Target sequence: MDSQHNSEPPERMVASYYGGRFHGRKTASGERFDKNALTCAHRSLPFDTILIVTNPKNGKSVTVRVNDRGPFTRGRDVDLSYAAAKEIDMLRAGVIPVDVVVVEPLTEMPSEITLEDTASDSSITIR

Starting binder sequence: QNLFDEYKSRFFMATVFAAKNGMKEEFERNKKTVLEMAEEDPKIKELLKKVLEAIEKGDYDLAYSLIEDEYEKELALQ

The two are predicted to dock like this:
């Protein structure tokens, strides 16, 4: 239900992925890097932005959340966690072009979705 | 002596990037982290002083170059 009204055309980016030496260390968001979580670094997208990253060679996709900054190496645009890179079979190649769709977060719940979840949970606010 | 490794270089770079782009909350958060690194090593403290001075002058290219040069020196020692 979430990706259609957030689908800009994919943007071609160059992806790499974190080495294992970063595991457990702070990211720029303040979270600790977990190589097994589906996360990424981007230079400027807000933290918690959701990306769908597709490897154009094999058509595999992974959904990641931005929780770090970088890469700052010229010619690279996104660093994936190890788990995310594994999901799209890019570990062997190391650095690949990818197609990226930014999924906009829902800042307000639509009424239709909210009626089932919010009516039961948020009725305390409207009483 | 603490190494100025890729991890520290990345945090310094993120701090400069946040300053350059007016990302005030993120800049202050990242600055706190790099200040903690600097407390542990006089060489890192001296680098941070120069980077922050460059940021204050708005010379972000200098700030990036200082970080890159320090990281390249560390790589050469390996």
């Amino acid at each position: 239900m979430d990706s259609q009204h957030n689908s800009e055309p994919p943007e071609r980016m160059v992806a790499s992925y974190y080495g294992g030496r970063f595991h457990g260390r702070k990211t720029a968001s303040g979270e600790r890097f977990d190589k097994n979580a589906l996360t990424c670094a981007h230079r400027s997208l807000p933290f918690d932005t959701i990306l769908i990253v597709t490897n154009p060679k094999n058509g595999k996709s992974v959904t990641v959340r931005v929780n770090d900054r970088g890469p700052f190496t010229r010619g690279r645009d996104v660093d994936l966690s190890y788990a995310a890179a594994k999901e799209i079979d890019m570990l062997r190649a190391g650095v690949i072009p990818v197609d990226v769709v930014v999924v906009e977060p829902l800042t307000e719940m639509p009424s239709e979705i909210t009626l089932e979840d919010t009516a039961s949970d948020s009725s305390i606010t409207i009483r | 002596q603490n190494l100025f490794d890729e991890y520290k270089s990345r945090f310094f770079m993120a701090t400069v990037f946040a300053a350059k782009n007016g990302m005030k909350e993120e800049f202050e958060r990242n600055k706190k982290t790099v200040l903690e690194m600097a407390e542990e090593d006089p060489k890192i403290k001296e680098l941070l002083k120069k980077v922050l001075e460059a940021i204050e002058k708005g010379d972000y290219d200098l700030a990036y170059s200082l970080i890159e040069d320090e990281y390249e020196k560390e790589l050469a020692l390996q």

The target was the probable endolytic peptidoglycan transglycosylase RlpA from Candidatus Cloacimonadota, possibly a single domain of it, and the binder was a 78-residue minibinder. The site consisted mostly of loops, with some strand and helix, and mixed aromatic residues (Tyr18, Phe22, Phe47, Phe72) with basic (Arg25, Lys26, Arg43, Arg69) and acidic ones (Asp68, Asp79). All structures and outcomes here came from prediction, and none was measured in an experiment. The starting binder, which served as the first working design, could not be placed reliably on the target.

The first mutant, E6D+R10F, shortened an acid and replaced a base with an aromatic ring in the binder's first helix. Neither original residue had a known partner. Predicted affinity was lower. The binding position remained uncertain, so no contact could explain the drop.

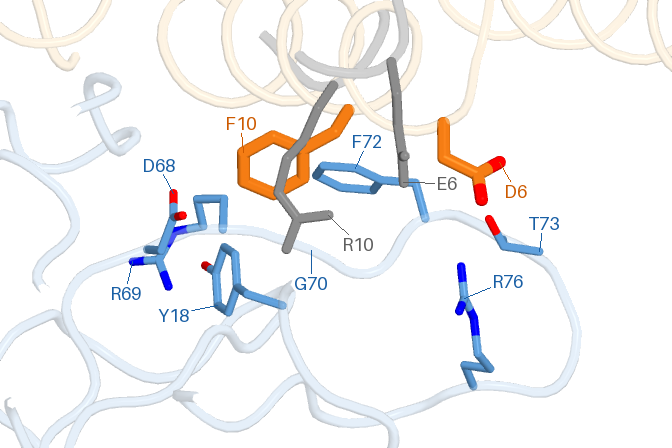
E6D+R10F near target Tyr18, Asp68, Arg69 and Phe72, with old side chains gray, new ones orange and target residues blue. Here and below, any dashes link polar atoms that lie close in one sampled model; the description keeps to bonds found in a majority of the models.

K8E+R29A reversed a charge in the first helix and removed one from the second, again at positions with no assignable contacts. This lowered predicted affinity. The mutant had no dependable placement either, and the two effects could not be separated.

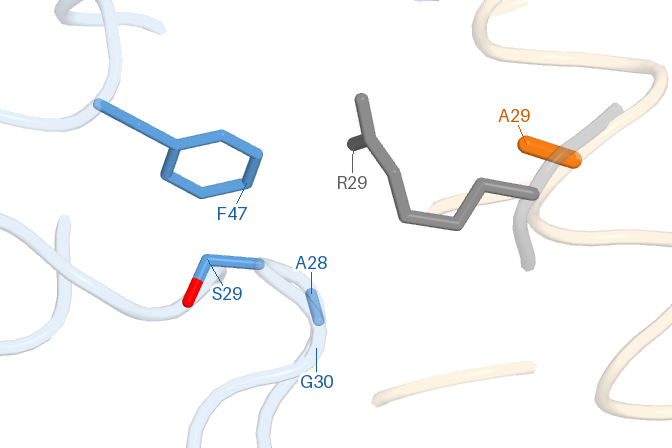
The R29A mutation beside target Ala28, Ser29 and Phe47.

E26K turned the binder's Glu26, a second-helix residue with no established partner, into a base. Predicted affinity fell. With the binding position still unresolved, the cause was unclear.

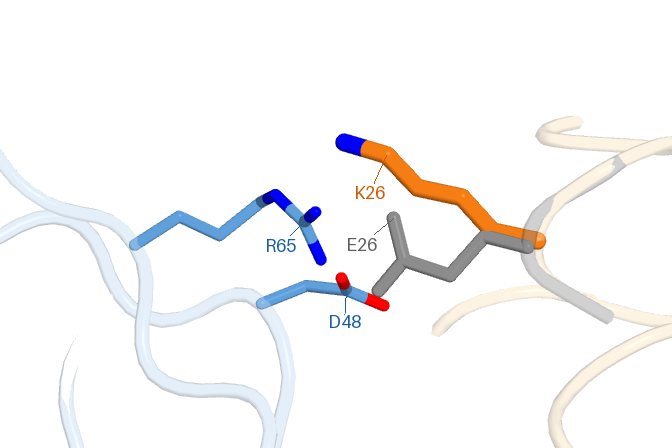
E26K with target Asp48 and Arg65, the old binder superimposed on the new pose.

F17W enlarged the binder's Phe17, in the first helix, whose contacts were also unknown. Predicted affinity was essentially unchanged, and the working design stayed as it was. The larger ring did not settle the binder on the target.

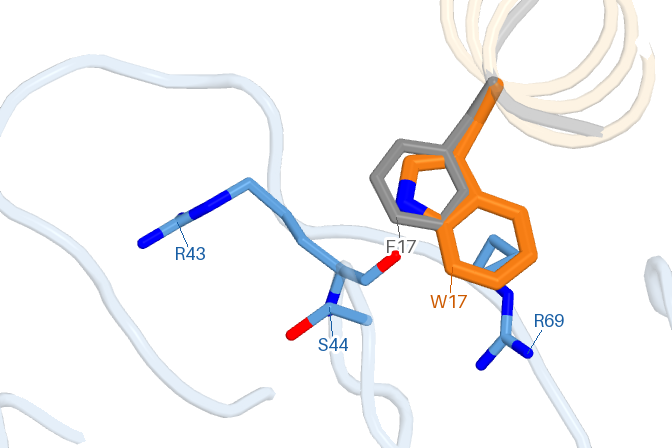
F17W with target Arg43, Ser44 and Arg69, the old binder superimposed on the new pose.

E26D kept the charge of the binder's unpartnered Glu26 but shortened it by one methylene. Predicted affinity was much higher, and this became the working design. The binder now had a defined position, with its Asp26 forming a salt bridge to target Arg69. A shorter acid has less freedom to move and may have held that pairing more precisely.

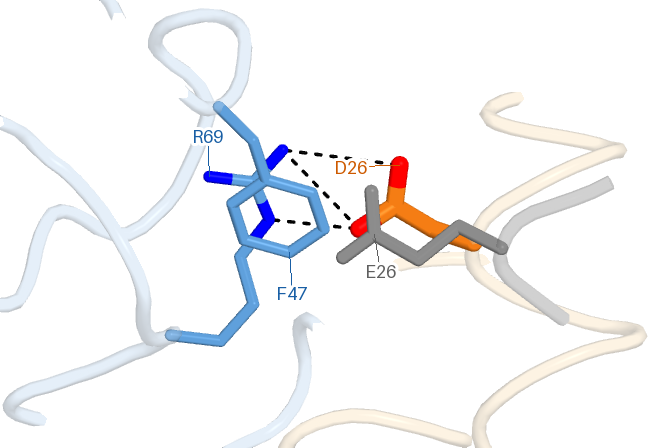
E26D beside target Phe47 and Arg69.

Y7W+F11R changed two aromatics in the first helix. The binder's Tyr7 had rested against target Phe22 and Arg25 and hydrogen-bonded to the Lys26 backbone, while its Phe11 lay over target Thr27 and Ala28. Predicted affinity rose, and both mutations were carried forward. Trp7 preserved the tyrosine's contacts and added packing against target Lys26, and Arg11 formed a salt bridge with target Asp68. The binder's Arg10 also shifted its packing from target Phe22 to Tyr18. The broader ring, the new charge pair or both could have helped.

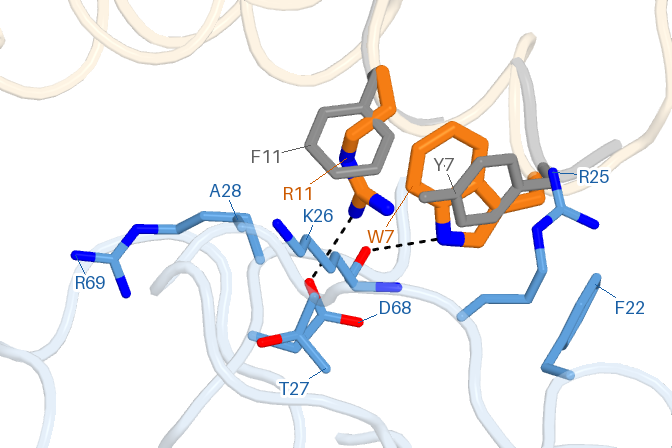
Y7W+F11R among target Phe22, Arg25, Lys26, Thr27, Ala28 and Asp68.

M23T altered the loop between the binder's first two helices, where Met23 leaned against target Ser44. The result was a much lower predicted affinity. Thr23 made no lasting contact, and new packing between binder Arg11 and target Thr27 did not compensate. The short, branched threonine probably lacked methionine's reach, and may also have changed the loop's shape.

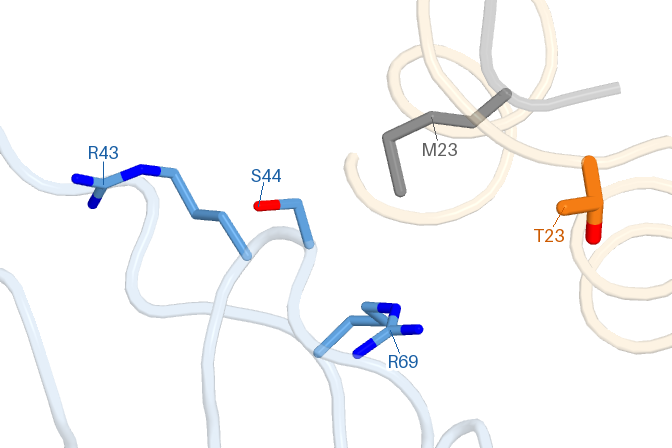
M23T near target Arg43, Ser44 and Arg69.

In R11K+F17L, the binder residues replaced were Arg11, paired with target Asp68, and Phe17, which lay against target Arg43 and Phe72. Predicted affinity dropped sharply. Locally little seemed amiss: Lys11 kept the salt bridge and hydrogen-bonded to the target's Lys26 backbone, while Leu17 kept the ring's partners and added target Arg69. Elsewhere, however, binder Met23, Asp26 and Arg29 lost target Ser44, Arg69 and Phe47, respectively, as binder Arg29 and Asn30 engaged target Ala28. This shift of the loop and second helix may have been the real cost.

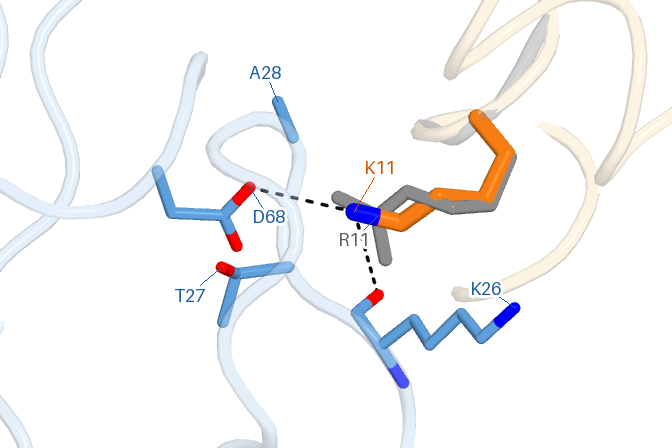
R11K with target Lys26, Thr27, Ala28 and Asp68, the old binder superimposed on the new pose.

E6R+R10H returned to the first helix. The binder's Glu6 had paired with target Arg21 and touched Phe22. Its Arg10 had formed salt bridges with target Asp68 and Asp79, packed against and hydrogen-bonded to Tyr18, and bonded to the Arg69 backbone. The mutant had lower predicted affinity. Arg6 found no stable partner, and His10 merely rested against target Phe72. Histidine is shorter and mostly neutral, so it probably could not sustain the arginine's network, though placing a base near target Arg21 may also have hurt.

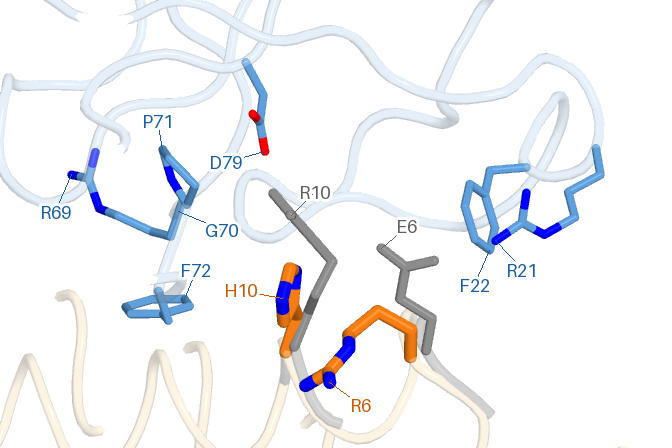
E6R+R10H with target Arg21, Phe22, Arg69, Phe72 and Asp79.

R11Q+F17L put a neutral amide in place of the binder's Arg11, the partner of target Asp68, and again removed the ring that met target Arg43 and Phe72. Predicted affinity came out lower. Gln11 traded the salt bridge for a hydrogen bond to the target's Lys26 backbone, and Leu17 touched target Arg43, Arg69 and Phe72. Binder Met23 and Asp26 again lost their partners, and Ala14 parted from target Phe72, while binder Arg29 bonded to the backbone of target Ala28 and Ser29. The recurring losses cast suspicion on the shared leucine.

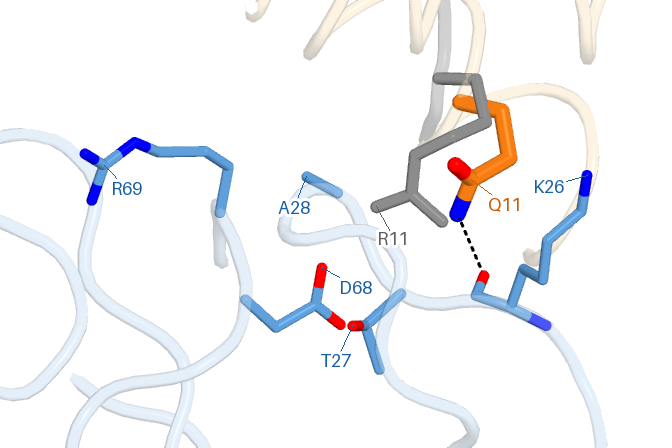
R11Q beside target Lys26, Thr27, Asp68 and Arg69.

A14R introduced a long, charged side chain where the binder's Ala14, in the first helix, sat against target Arg69 and Phe72. Predicted affinity was far lower, and the binder could no longer be placed with confidence. A spot where a methyl group already touched the target probably had no room for arginine, whose charge could also have repelled target Arg69.

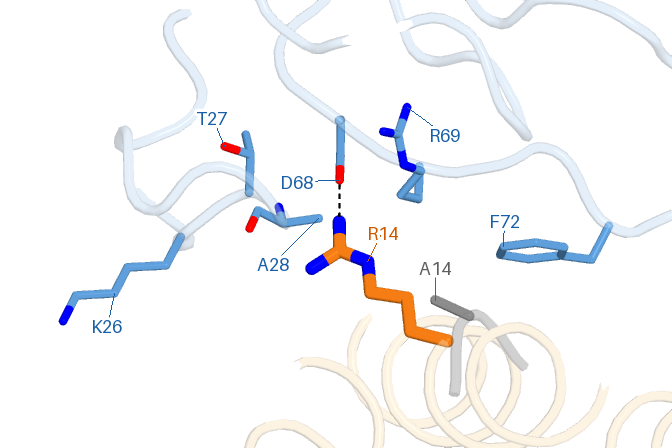
A14R with target Asp68, Arg69 and Phe72.

R10I+F17L placed aliphatic residues at the binder's Arg10, with its network around target Tyr18, Asp68, Arg69 and Asp79, and at Phe17, the neighbor of target Arg43 and Phe72. A large fall in predicted affinity followed. Ile10 touched only target Phe72, and Leu17 met target Arg69 and Phe72 but not Arg43. Binder Ala14, Met23 and Asp26 lost contacts, which new hydrogen bonds to the backbone of target Lys26 and Ala28 did not offset. Isoleucine cannot supply arginine's polar bonds, but the familiar pattern of losses suggested that the leucine contributed too.

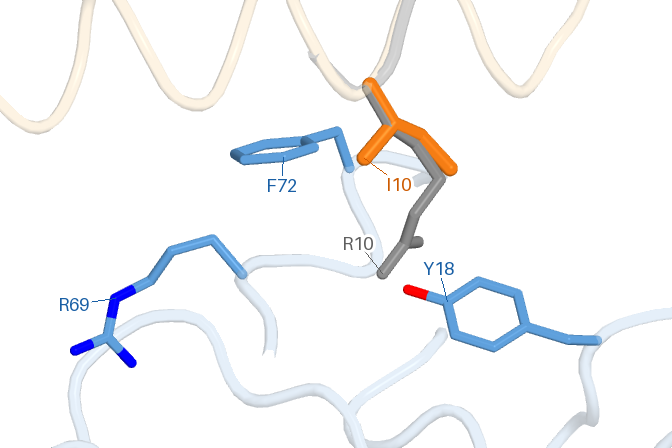
R10I with target Tyr18, Arg69 and Phe72, the old binder superimposed on the new pose.

R11H, made alone, replaced the binder arginine that paired with target Asp68. Predicted affinity was higher, and the mutant became the working design. His11 gave up the salt bridge but hydrogen-bonded to the target's Lys26 backbone and lay against Thr27. Binder Glu36 gained a salt bridge with target Lys26, although binder Lys8 came close to the similarly charged target Arg25. Histidine may have suited this spot by combining ring packing, as phenylalanine had offered, with a hydrogen bond. Lysine and glutamine had bonded to the same backbone, but only alongside F17L, so they were not a clean comparison.

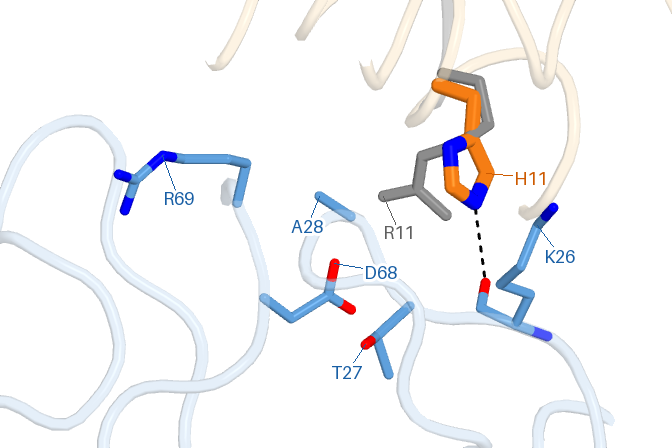
R11H beside target Lys26, Thr27, Ala28 and Asp68.

E6S+D26E shortened the binder's Glu6, which now rested on target Phe22, and lengthened Asp26, the partner of target Arg69. This left predicted affinity much lower. Ser6 only grazed target Phe22. Glu26 kept the salt bridge and also touched target Phe47, but binder Arg29 lost that ring, Met23 lost target Ser44, and Arg10 lost its hydrogen bond to target Tyr18. The longer acid may have displaced its neighbors, consistent with the earlier gain from aspartate, though the serine's share was unknown.

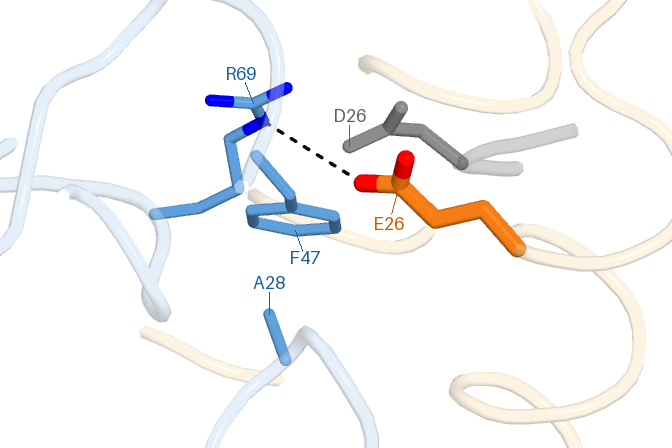
D26E near target Ala28, Phe47 and Arg69.

R29M removed the charge from the binder's Arg29, which lay against target Ser29 and Phe47 from the second helix. Predicted affinity declined. Met29 retained only the contact with target Ser29. Arginine's length and flat, positive tip probably suited the aromatic ring better.

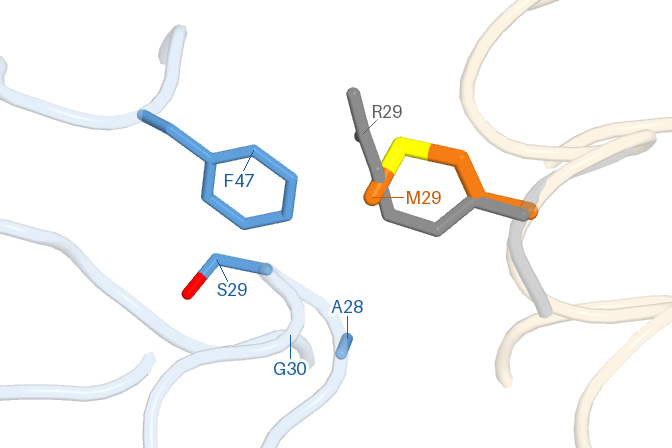
R29M beside target Ser29 and Phe47.

D26L exchanged the binder's Asp26, paired with target Arg69, for a nonpolar residue of similar shape. Predicted affinity was far lower, and the binding position became uncertain again. Leucine cannot form the salt bridge, suggesting that charge mattered here as well as length.

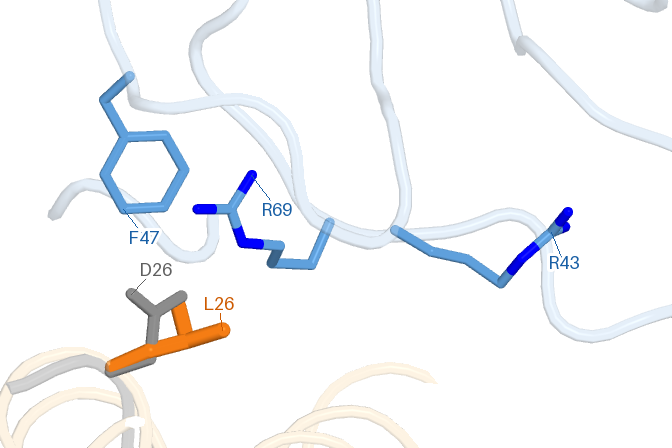
D26L with target Arg43, Phe47 and Arg69, the mutant superimposed on the earlier design's pose.

The best design overall was the R11H mutant, which carried Y7W+F11H+E26D relative to the start. It had much higher predicted affinity than the starting binder and a confidently modelled interface.

Final binder sequence: QNLFDEWKSRHFMATVFAAKNGMKEDFERNKKTVLEMAEEDPKIKELLKKVLEAIEKGDYDLAYSLIEDEYEKELALQ

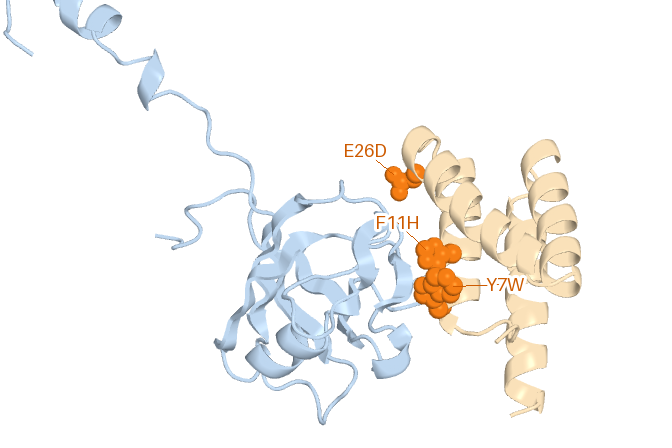
The final complex, with the target pale blue, the binder pale orange and side chains that differ from the start as orange spheres.

For this target, the predictions most clearly favored a short acid at binder position 26, facing target Arg69. Aspartate outperformed glutamate and leucine, and lysine was worse than glutamate. Around it, they favored a small residue at 14 against target Arg69 and Phe72, a long methionine at 23 reaching target Ser44, and arginine at 29 against target Phe47.

Along the first helix, the favored design had tryptophan at 7 against target Phe22 and Arg25, and histidine at 11 against the target's Lys26 backbone and Thr27. It kept glutamate at 6 by target Phe22, arginine at 10 among target Tyr18, Asp68 and Asp79, and phenylalanine at 17 against target Arg43 and Phe72. The case for positions 6, 7 and 10, and for phenylalanine over leucine at 17, rested on paired mutations and was less certain. Binder Asp5, Met13 and Glu36 also met target Arg25, Phe72 and Lys26, respectively, but were never varied.

The predictions argued against a bulky base at binder position 14, a short branched residue at 23, loss of the arginine at 10 or 29, and probably leucine at 17. They also argued against judging a mutation by its own contacts alone, since several mutants kept their local interactions while losing others farther along the interface.